A nanobody against the chemotaxis protein CheX, one substitution at a time

Our target was CheX, a chemotaxis protein from Heliomicrobium, and the binder was a nanobody, a single antibody domain of 124 residues. CheX proteins are best known as phosphatases that act on the signaling protein CheY. Everything I describe here, structures and outcomes alike, was computed from models, and none of it has been tested at the bench. Residues were numbered straight along each chain as shown, not by an antibody scheme.

The target sequence was: MDVKHIDPFLEALHNVLPMLGFQQITRGKLSVGERFVSGKGVIVLIGTTGDVAGNIAYNLTEEVSKKIASTMMGGMPVDTFDALAQSAVSELVNMLTANAAMTLESRQIKMDISPPTIILGQNSTVTICNSRFLTVEYVVDGMKIDVNFGFNQK

The starting binder was: QVQLVESGGGLVQAGGSLRLSCAASERTRFIRAMGWFRQAPGKEREFVAAIRWSDGSTDYADSVKGRFTISRDNNKNTISLQMNSLKPEDTAVYYCAASLSILLIYNRALAAHWGQGTQVTVSS

Backbone model:
Amino acid sequence: MDVKHIDPFLEALHNVLPMLGFQQITRGKLSVGERFVSGKGVIVLIGTTGDVAGNIAYNLTEEVSKKIASTMMGGMPVDTFDALAQSAVSELVNMLTANAAMTLESRQIKMDISPPTIILGQNSTVTICNSRFLTVEYVVDGMKIDVNFGFNQK
Amino acid sequence: QVQLVESGGGLVQAGGSLRLSCAASERTRFIRAMGWFRQAPGKEREFVAAIRWSDGSTDYADSVKGRFTISRDNNKNTISLQMNSLKPEDTAVYYCAASLSILLIYNRALAAHWGQGTQVTVSS
Repeated sequence: MDVKHIDPFLEALHNVLPMLGFQQITRGKLSVGERFVSGKGVIVLIGTTGDVAGNIAYNLTEEVSKKIASTMMGGMPVDTFDALAQSAVSELVNMLTANAAMTLESRQIKMDISPPTIILGQNSTVTICNSRFLTVEYVVDGMKIDVNFGFNQK
Repeated sequence: QVQLVESGGGLVQAGGSLRLSCAASERTRFIRAMGWFRQAPGKEREFVAAIRWSDGSTDYADSVKGRFTISRDNNKNTISLQMNSLKPEDTAVYYCAASLSILLIYNRALAAHWGQGTQVTVSS
């Protein structure tokens, strides 16, 4: 796993989240997984192609997801994680990943992204690659956002 | 890196029409919505209209529904705002915005790029 392919995602958090009023953005724990991501409530999955091909899975609790959805919708209360709230979380994930892809492109590394797919449920199991993947924990004003990088190795 | 350039502003009498255009300097495959905001003197910038690139669906502020129509060009780098039945309260600087998010109507903070603005003045 090349750090040059991961660093743009921390940069994307710093480029995007302050506009929405989030202030403290830190990288937490790194870990390695194999093949499957176990959902904490909400997984948003994006496929990638080009120089950095594979799958990226954002893994969130439902509580964090509701806070994100409310912020994306200008502070609208989110009591139930309904279709609009789900769409709002998918949109933030798309913004972060697209921002990272634009940074990679400026560095001569092409990454195209798919539309996001949202997967709901505690303990959902999502295959993101056929070998090992990197998990990076990001902490945003106390909210944990795990990003799982299942890039193809060849 | 994306530059937005508005055109078509001007002075018009109440009840008249104007058509605004906004051109983006380059194609970016990550822009998902474009739209218009406006700012009258002493007021905050407010949402007017947006159009989604994927399906062409639109959103309008209540104050302009039925009078304004947003559209996109076949070449995908240009949007227009047809403004009919103009009222003095429509007087403002109109800003083009581009966003990586389709939720632009809910939160102007989601605009990634802004134009310099074009003045629209509606006289009574």

In the starting model, the nanobody sat on a surface built largely from the target's helices, with a strand and some loop residues at the edges. That surface was rich in methionine, including M72, M73, M95 and M102, and it carried acidic residues: E91, E105 and D112. Two binder loops did the work. From CDR1, R29 formed salt bridges with E105 and D112, F30 lay against A98, A101, M102 and I113, and R32 paired with E91. From CDR3, L100, S101, I102, L103, Y106, N107 and L110 covered the helices around E91 and the methionines.

The first candidate carried two CDR3 substitutions, S101D and L110R. In the starting design, S101 hydrogen-bonded to the target's E91 and touched M95, while L110 nestled among L20, M72 and M95. The binder with both changes should bind the target far less avidly than the best design so far, which was still the start. The model gave no trustworthy placement for either new side chain. A likely reason is charge: D101 would bring a negative group towards E91, and R110 would put a positive one among greasy residues. The pair can't tell us which mattered more.

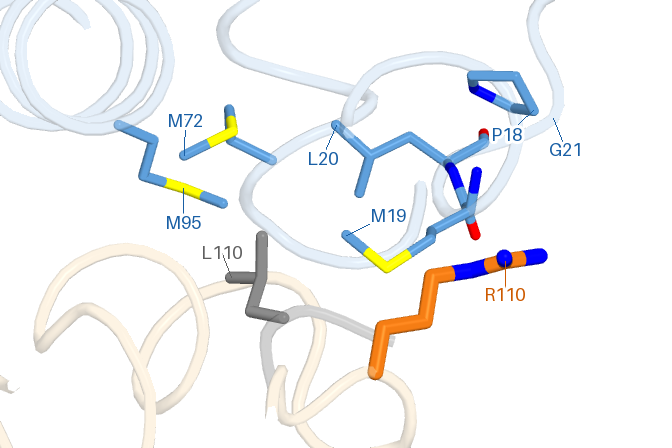
Close-up of L110R laid onto the earlier design's pose, with the old side chain gray, the new one orange and the target's residues blue, including L20, M72 and M95. Here and below, any dashes link polar atoms that lie close in one sampled model; the text goes by what most predictions agree on, which may be fewer bonds.

Next came L100E, a single substitution in CDR3. L100 had rested against the target's M95, one oily side chain on another, and glutamate replaced it with a negative charge. The L100E mutation was predicted to compromise affinity for the target severely. E100 could not be placed reliably, so there were no new contacts to read. The probable problem was a charged group facing a methionine-lined patch, which offers it little in return.

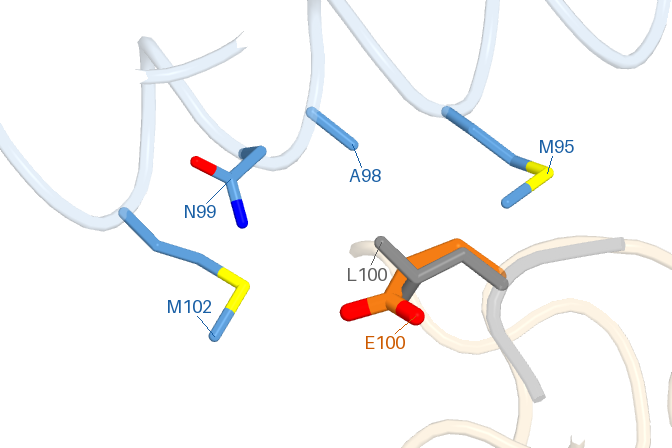
Close-up of L100E beside the target's M95, A98, N99 and M102.

The third candidate combined L100Y and S101T, again starting from the original binder. L100 touched M95; S101 hydrogen-bonded to E91 and also touched M95. The pair was predicted to outperform the best design so far, so both substitutions were carried forward. Y100 now lay against the target's M102, while T101 kept the hydrogen bond to E91 and made contact with both E91 and M95. The larger aromatic ring and threonine's extra methyl group plausibly gave the loop more surface to share with the target, though the two contributions weren't separated.

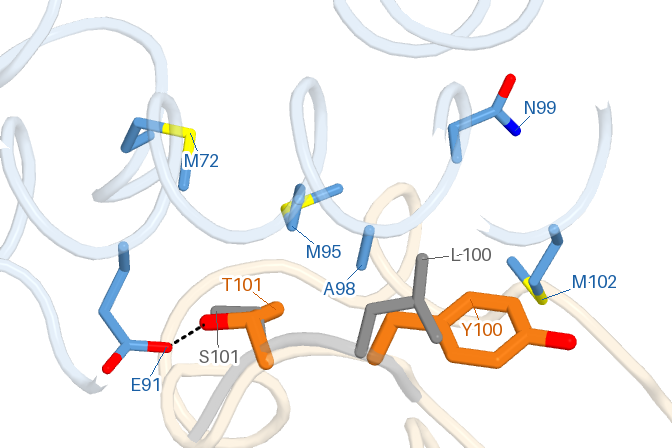
Close-up of L100Y and S101T with the target's E91, M95 and M102.

From that new best we went to Y100F with A109D. Y100 was the residue against M102, and phenylalanine differs from it only by lacking the hydroxyl. A109, further along CDR3, made only light contact with the target's M19 and L20. Here the two substitutions together lowered predicted binding. Neither new residue was placed with confidence. Losing a polar group at 100 or adding a negative charge at 109 could each have hurt, and this candidate doesn't say which.

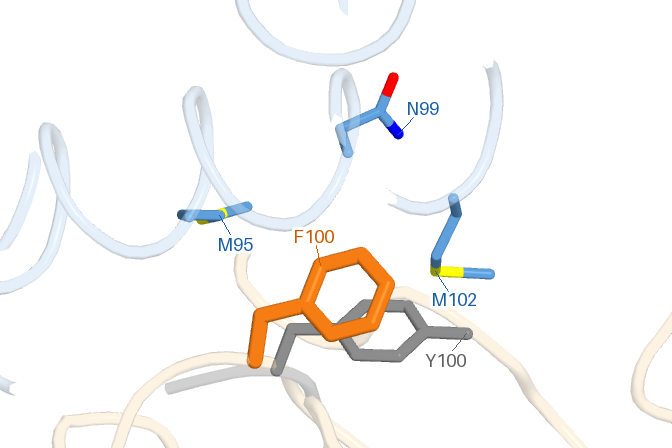
Close-up of Y100F near the target's M95, N99 and M102.

The next candidate paired R32P in CDR1 with T101S in CDR3. Both positions looked at the same target residue: R32 through a salt bridge to E91, and T101 through a hydrogen bond to E91 plus contact with E91 and M95. The R32P, T101S variant should bind the target much less tightly than the best design so far. The model settled on no dependable position for P32 or S101. Proline has no charge to offer E91, which is the simplest explanation, but the serine came along with it and may have contributed.

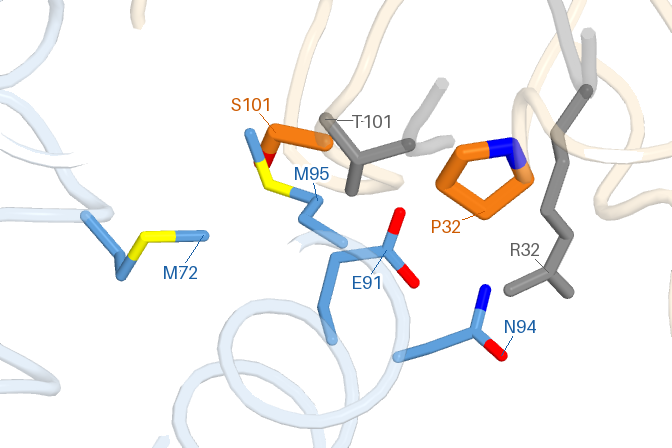
Close-up of T101S and R32P around the target's E91, N94 and M95.

Then we had L103V alone. L103 sat in the middle of CDR3 and touched the target's M72, A88 and E91. Valine is also hydrophobic, but shorter. The binder with this substitution should bind far less avidly than the best design so far. V103 had no reliable modelled position, so its contacts can't be listed. The likely inference is one of size: the smaller side chain would fill less of the space beside the helices.

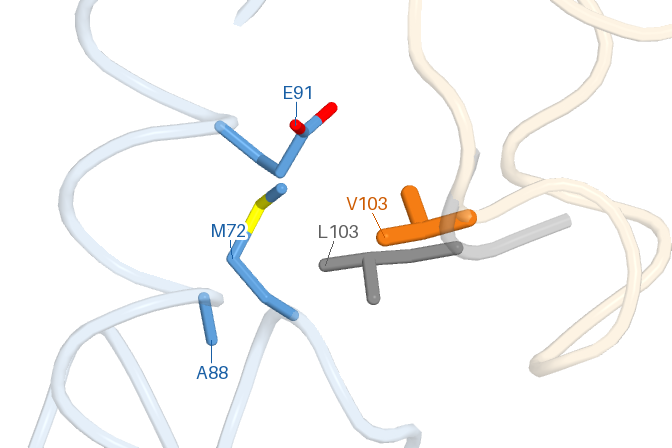
Close-up of L103V laid onto the earlier design's pose, with the target's M72, A88 and E91.

The following candidate joined I102Y to A109K. I102 hydrogen-bonded to E91 through its own backbone and its side chain leaned on the same glutamate; A109 was still only grazing M19 and L20. The pair was predicted to boost affinity for the target, and both substitutions were carried forward. Y102 kept the backbone hydrogen bond and the contact with E91, and K109 grazed the same two residues as before. Elsewhere R32 touched N94 again and N107 gained a hydrogen bond to the backbone of M72, while T101 lost its bond to E91. A larger, partly polar ring against E91 may have helped, but the contacts at the two changed positions barely moved.

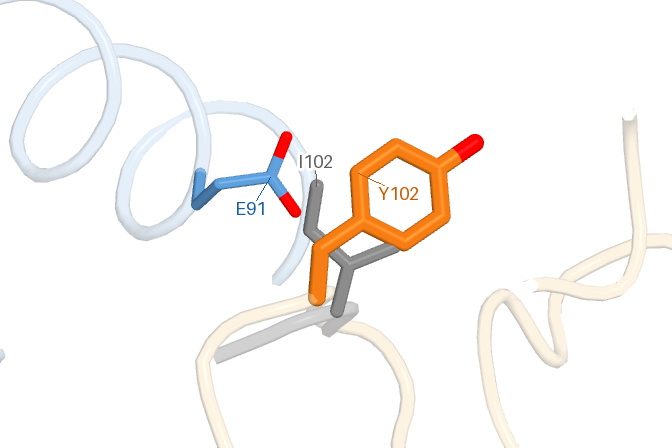
Close-up of I102Y beside the target's E91.

Now R32Q and L110V, one in each loop. R32 held its salt bridge to E91 and touched N94; L110 was packed among L20, M72 and M95. Set against the best design so far, this pair was predicted to underperform by a wide margin. Neither Q32 nor V110 had a placement worth trusting. Glutamine is polar but uncharged, so it couldn't replace the salt bridge, and valine is smaller than leucine. Either loss could account for the drop.

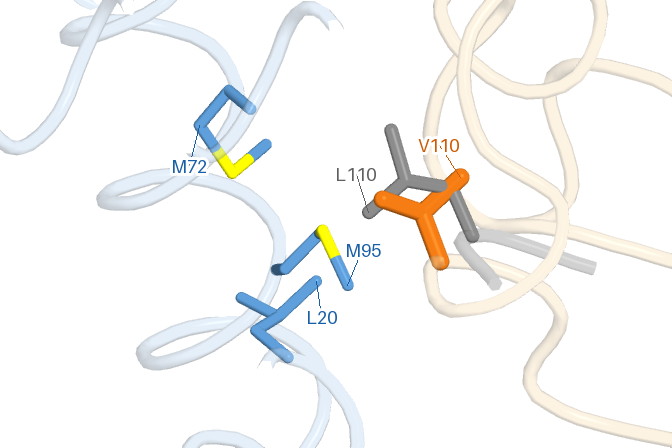
Close-up of L110V with the target's L20, M72 and M95.

With Y102D we had a single change at the position just discussed. Y102 used its backbone to hydrogen-bond to E91 and set its ring against that residue; aspartate kept the backbone but swapped the ring for a negative charge. Here Y102D lowered predicted binding. The backbone hydrogen bond survived, and D102 still touched E91, but it now held a like charge close to it. R32 also lost its contact with N94. Repulsion between the two acids is the natural reading.

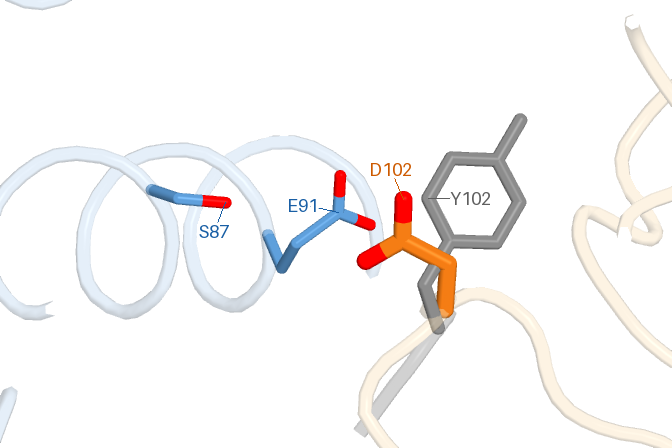
Close-up of Y102D with the target's S87 and E91.

We returned to position 103 with L103F. The leucine there touched M72, A88 and E91, and phenylalanine offered a larger, aromatic side chain. The L103F variant should bind the target more tightly than the best design so far, and it was carried forward. F103 reached M72, M73, L84, S87, A88 and E91, and T101 regained its hydrogen bond to E91. There were small costs: Y106 lost M76, and N107 lost its bond to the backbone of M72. The broader hydrophobic contact probably outweighed them.

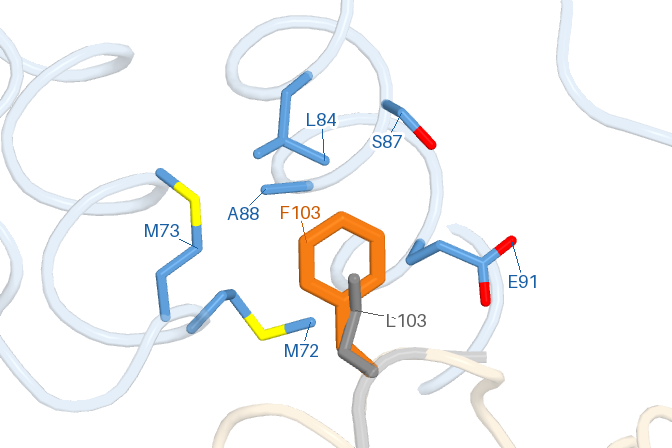
Close-up of L103F surrounded by the target's M72, M73, L84, S87, A88 and E91.

The next candidate, K109A, put alanine back at 109. The lysine had only brushed M19 and L20. The binder with K109A should bind the target about as avidly as the best design so far, which stayed as it was. A109 brushed M19 alone. With so little contact before or after, a near-neutral result made sense, and it suggested that lysine was not essential in this background.

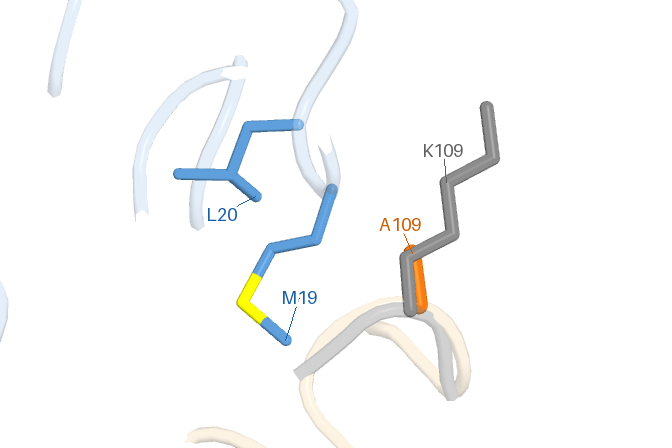
Close-up of K109A near the target's M19 and L20.

Back in CDR1, we looked at T28G with R29Y. T28 made slight contact with M102, while R29 bridged to both E105 and D112. The paired mutations were predicted to compromise affinity for the target. G28 had no steady contact, Y29 only skimmed D112, and Y102 lost its backbone hydrogen bond to E91. Tyrosine carries no positive charge to balance those two acids, which probably explains much of the loss, although T28G was not tested separately.

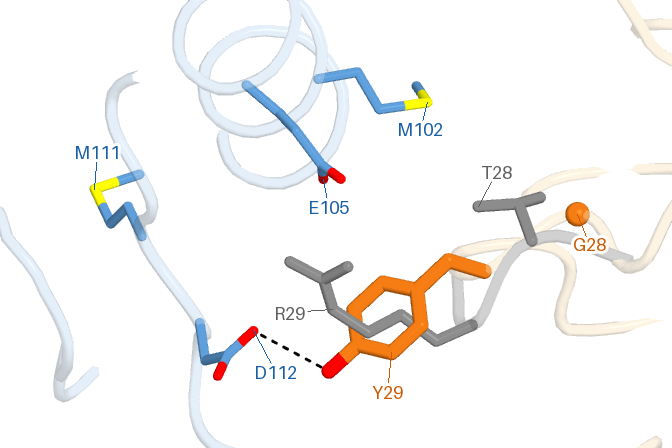
Close-up of R29Y and T28G with the target's M102, E105, M111 and D112.

I105V and K109A came next. I105 had no steady contact with the target, and K109 still had its light touch on M19 and L20. This pair was predicted to match the best design so far, and it was not carried forward. V105 remained without steady contact, A109 grazed the same two residues, and R32 picked up a hydrogen bond to N94. Both substitutions were modest changes at places that contributed little direct contact.

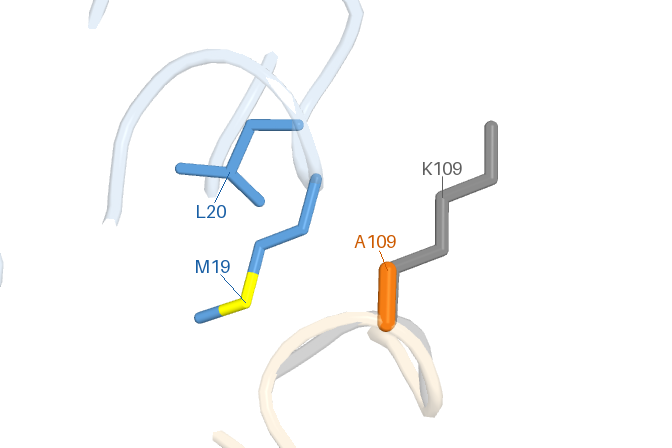
Close-up of K109A with the target's M19 and L20.

N107R tested another CDR3 position by itself. The side chain of N107 hydrogen-bonded to the backbone of T71 and lay against G74. Here N107R lowered predicted binding by a large margin. R107 bonded instead to the backbone of M72 and pressed on M72 and M73, and Y106 lost its contact with M73. The longer, charged side chain had contacts of its own, but it seems to have disturbed a spot suited to something compact and neutral.

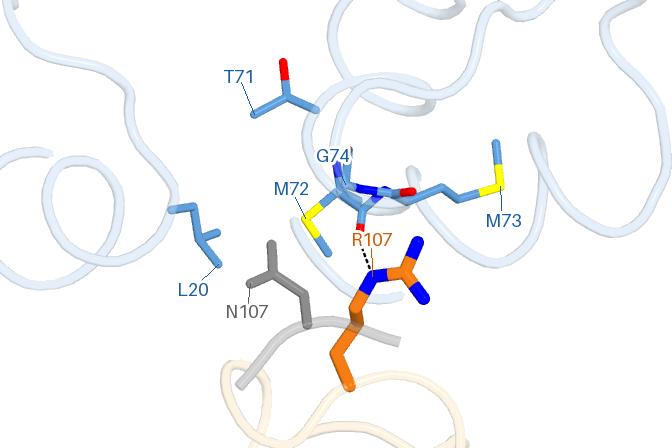
Close-up of N107R with the target's T71, M72, M73 and G74.

Then Y100V and F103L together. Y100 lay against M102, and F103 spread over M72, M73, L84, S87, A88 and E91. The Y100V, F103L variant should bind the target far less tightly than the best design so far. Neither replacement could be placed with confidence. Both gave up an aromatic ring for a smaller side chain, a likely cause, but the share owed to each is unknown.

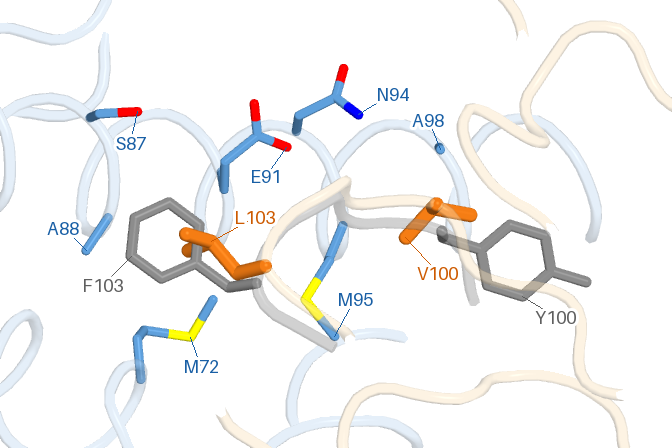
Close-up of F103L and Y100V with the target's M72, A88, E91 and M95.

Another candidate brought Y102H and L110W. Y102 made its backbone hydrogen bond to E91 and leaned on it, while L110 sat among L20, M72 and M95. The binder with both should bind far less avidly than the best design so far. Yet H102 kept its partner's contacts, and W110 added M19 and a hydrogen bond to the backbone of M72. K109 gained contacts with M19, while N107 lost its bond to T71, T101 its contact with E91, and Y106 its contact with L84. Those losses may matter, but the contacts don't clearly explain so large a drop.

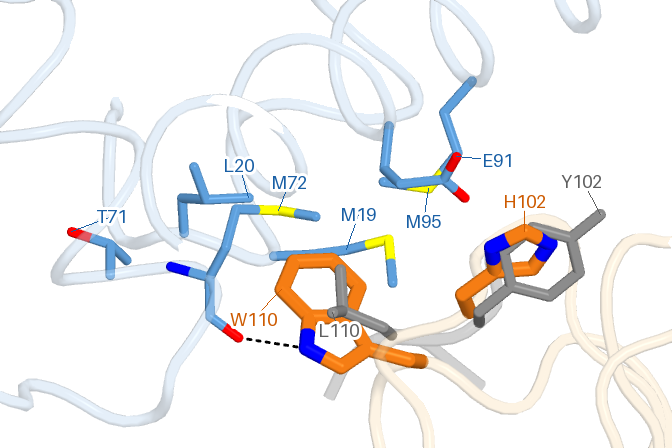
Close-up of L110W and Y102H with the target's M19, L20, M72, E91 and M95.

That was the last candidate. The overall best was the one that gained L103F, carrying L100Y, S101T, I102Y, L103F and A109K, and it was predicted to bind far better than the start.

The final sequence was: QVQLVESGGGLVQAGGSLRLSCAASERTRFIRAMGWFRQAPGKEREFVAAIRWSDGSTDYADSVKGRFTISRDNNKNTISLQMNSLKPEDTAVYYCAASYTYFLIYNRKLAAHWGQGTQVTVSS

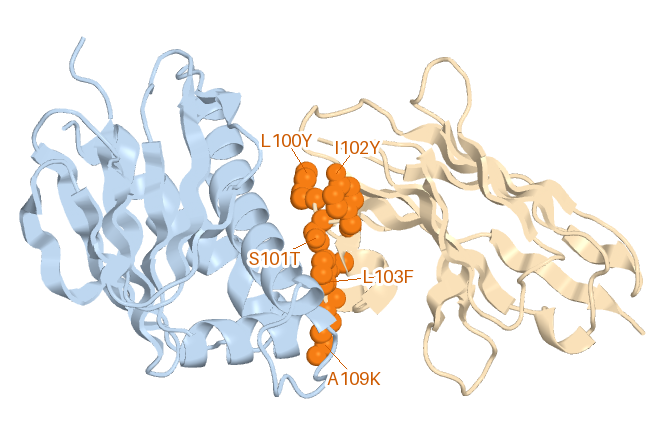
The whole final complex, target pale blue and binder pale orange, with the side chains that differ from the start as orange spheres.

So what does this target want from a binder? The predictions favor a broad aromatic at 103, the clearest lesson: phenylalanine beat leucine, and valine fell far below leucine, each tested alone. At 100 they favor tyrosine and disfavor glutamate; phenylalanine and valine also did worse, but in pairs. At 102, tyrosine was better than aspartate, and negative charge near E91 is best avoided. At 101, threonine served well, though it was never isolated.

Position 107 favors asparagine over arginine. Position 110 favors leucine, since arginine, valine and tryptophan all appeared in poor candidates, always with a partner. In CDR1, the predictions favor keeping arginine at 29 and 32, facing the target's acids, again with the doubt that comes from paired changes. Position 109 accepted lysine or alanine equally, and 105 tolerated valine. F30 and Y106 made contacts too, but they were never varied, so their importance remains an open question.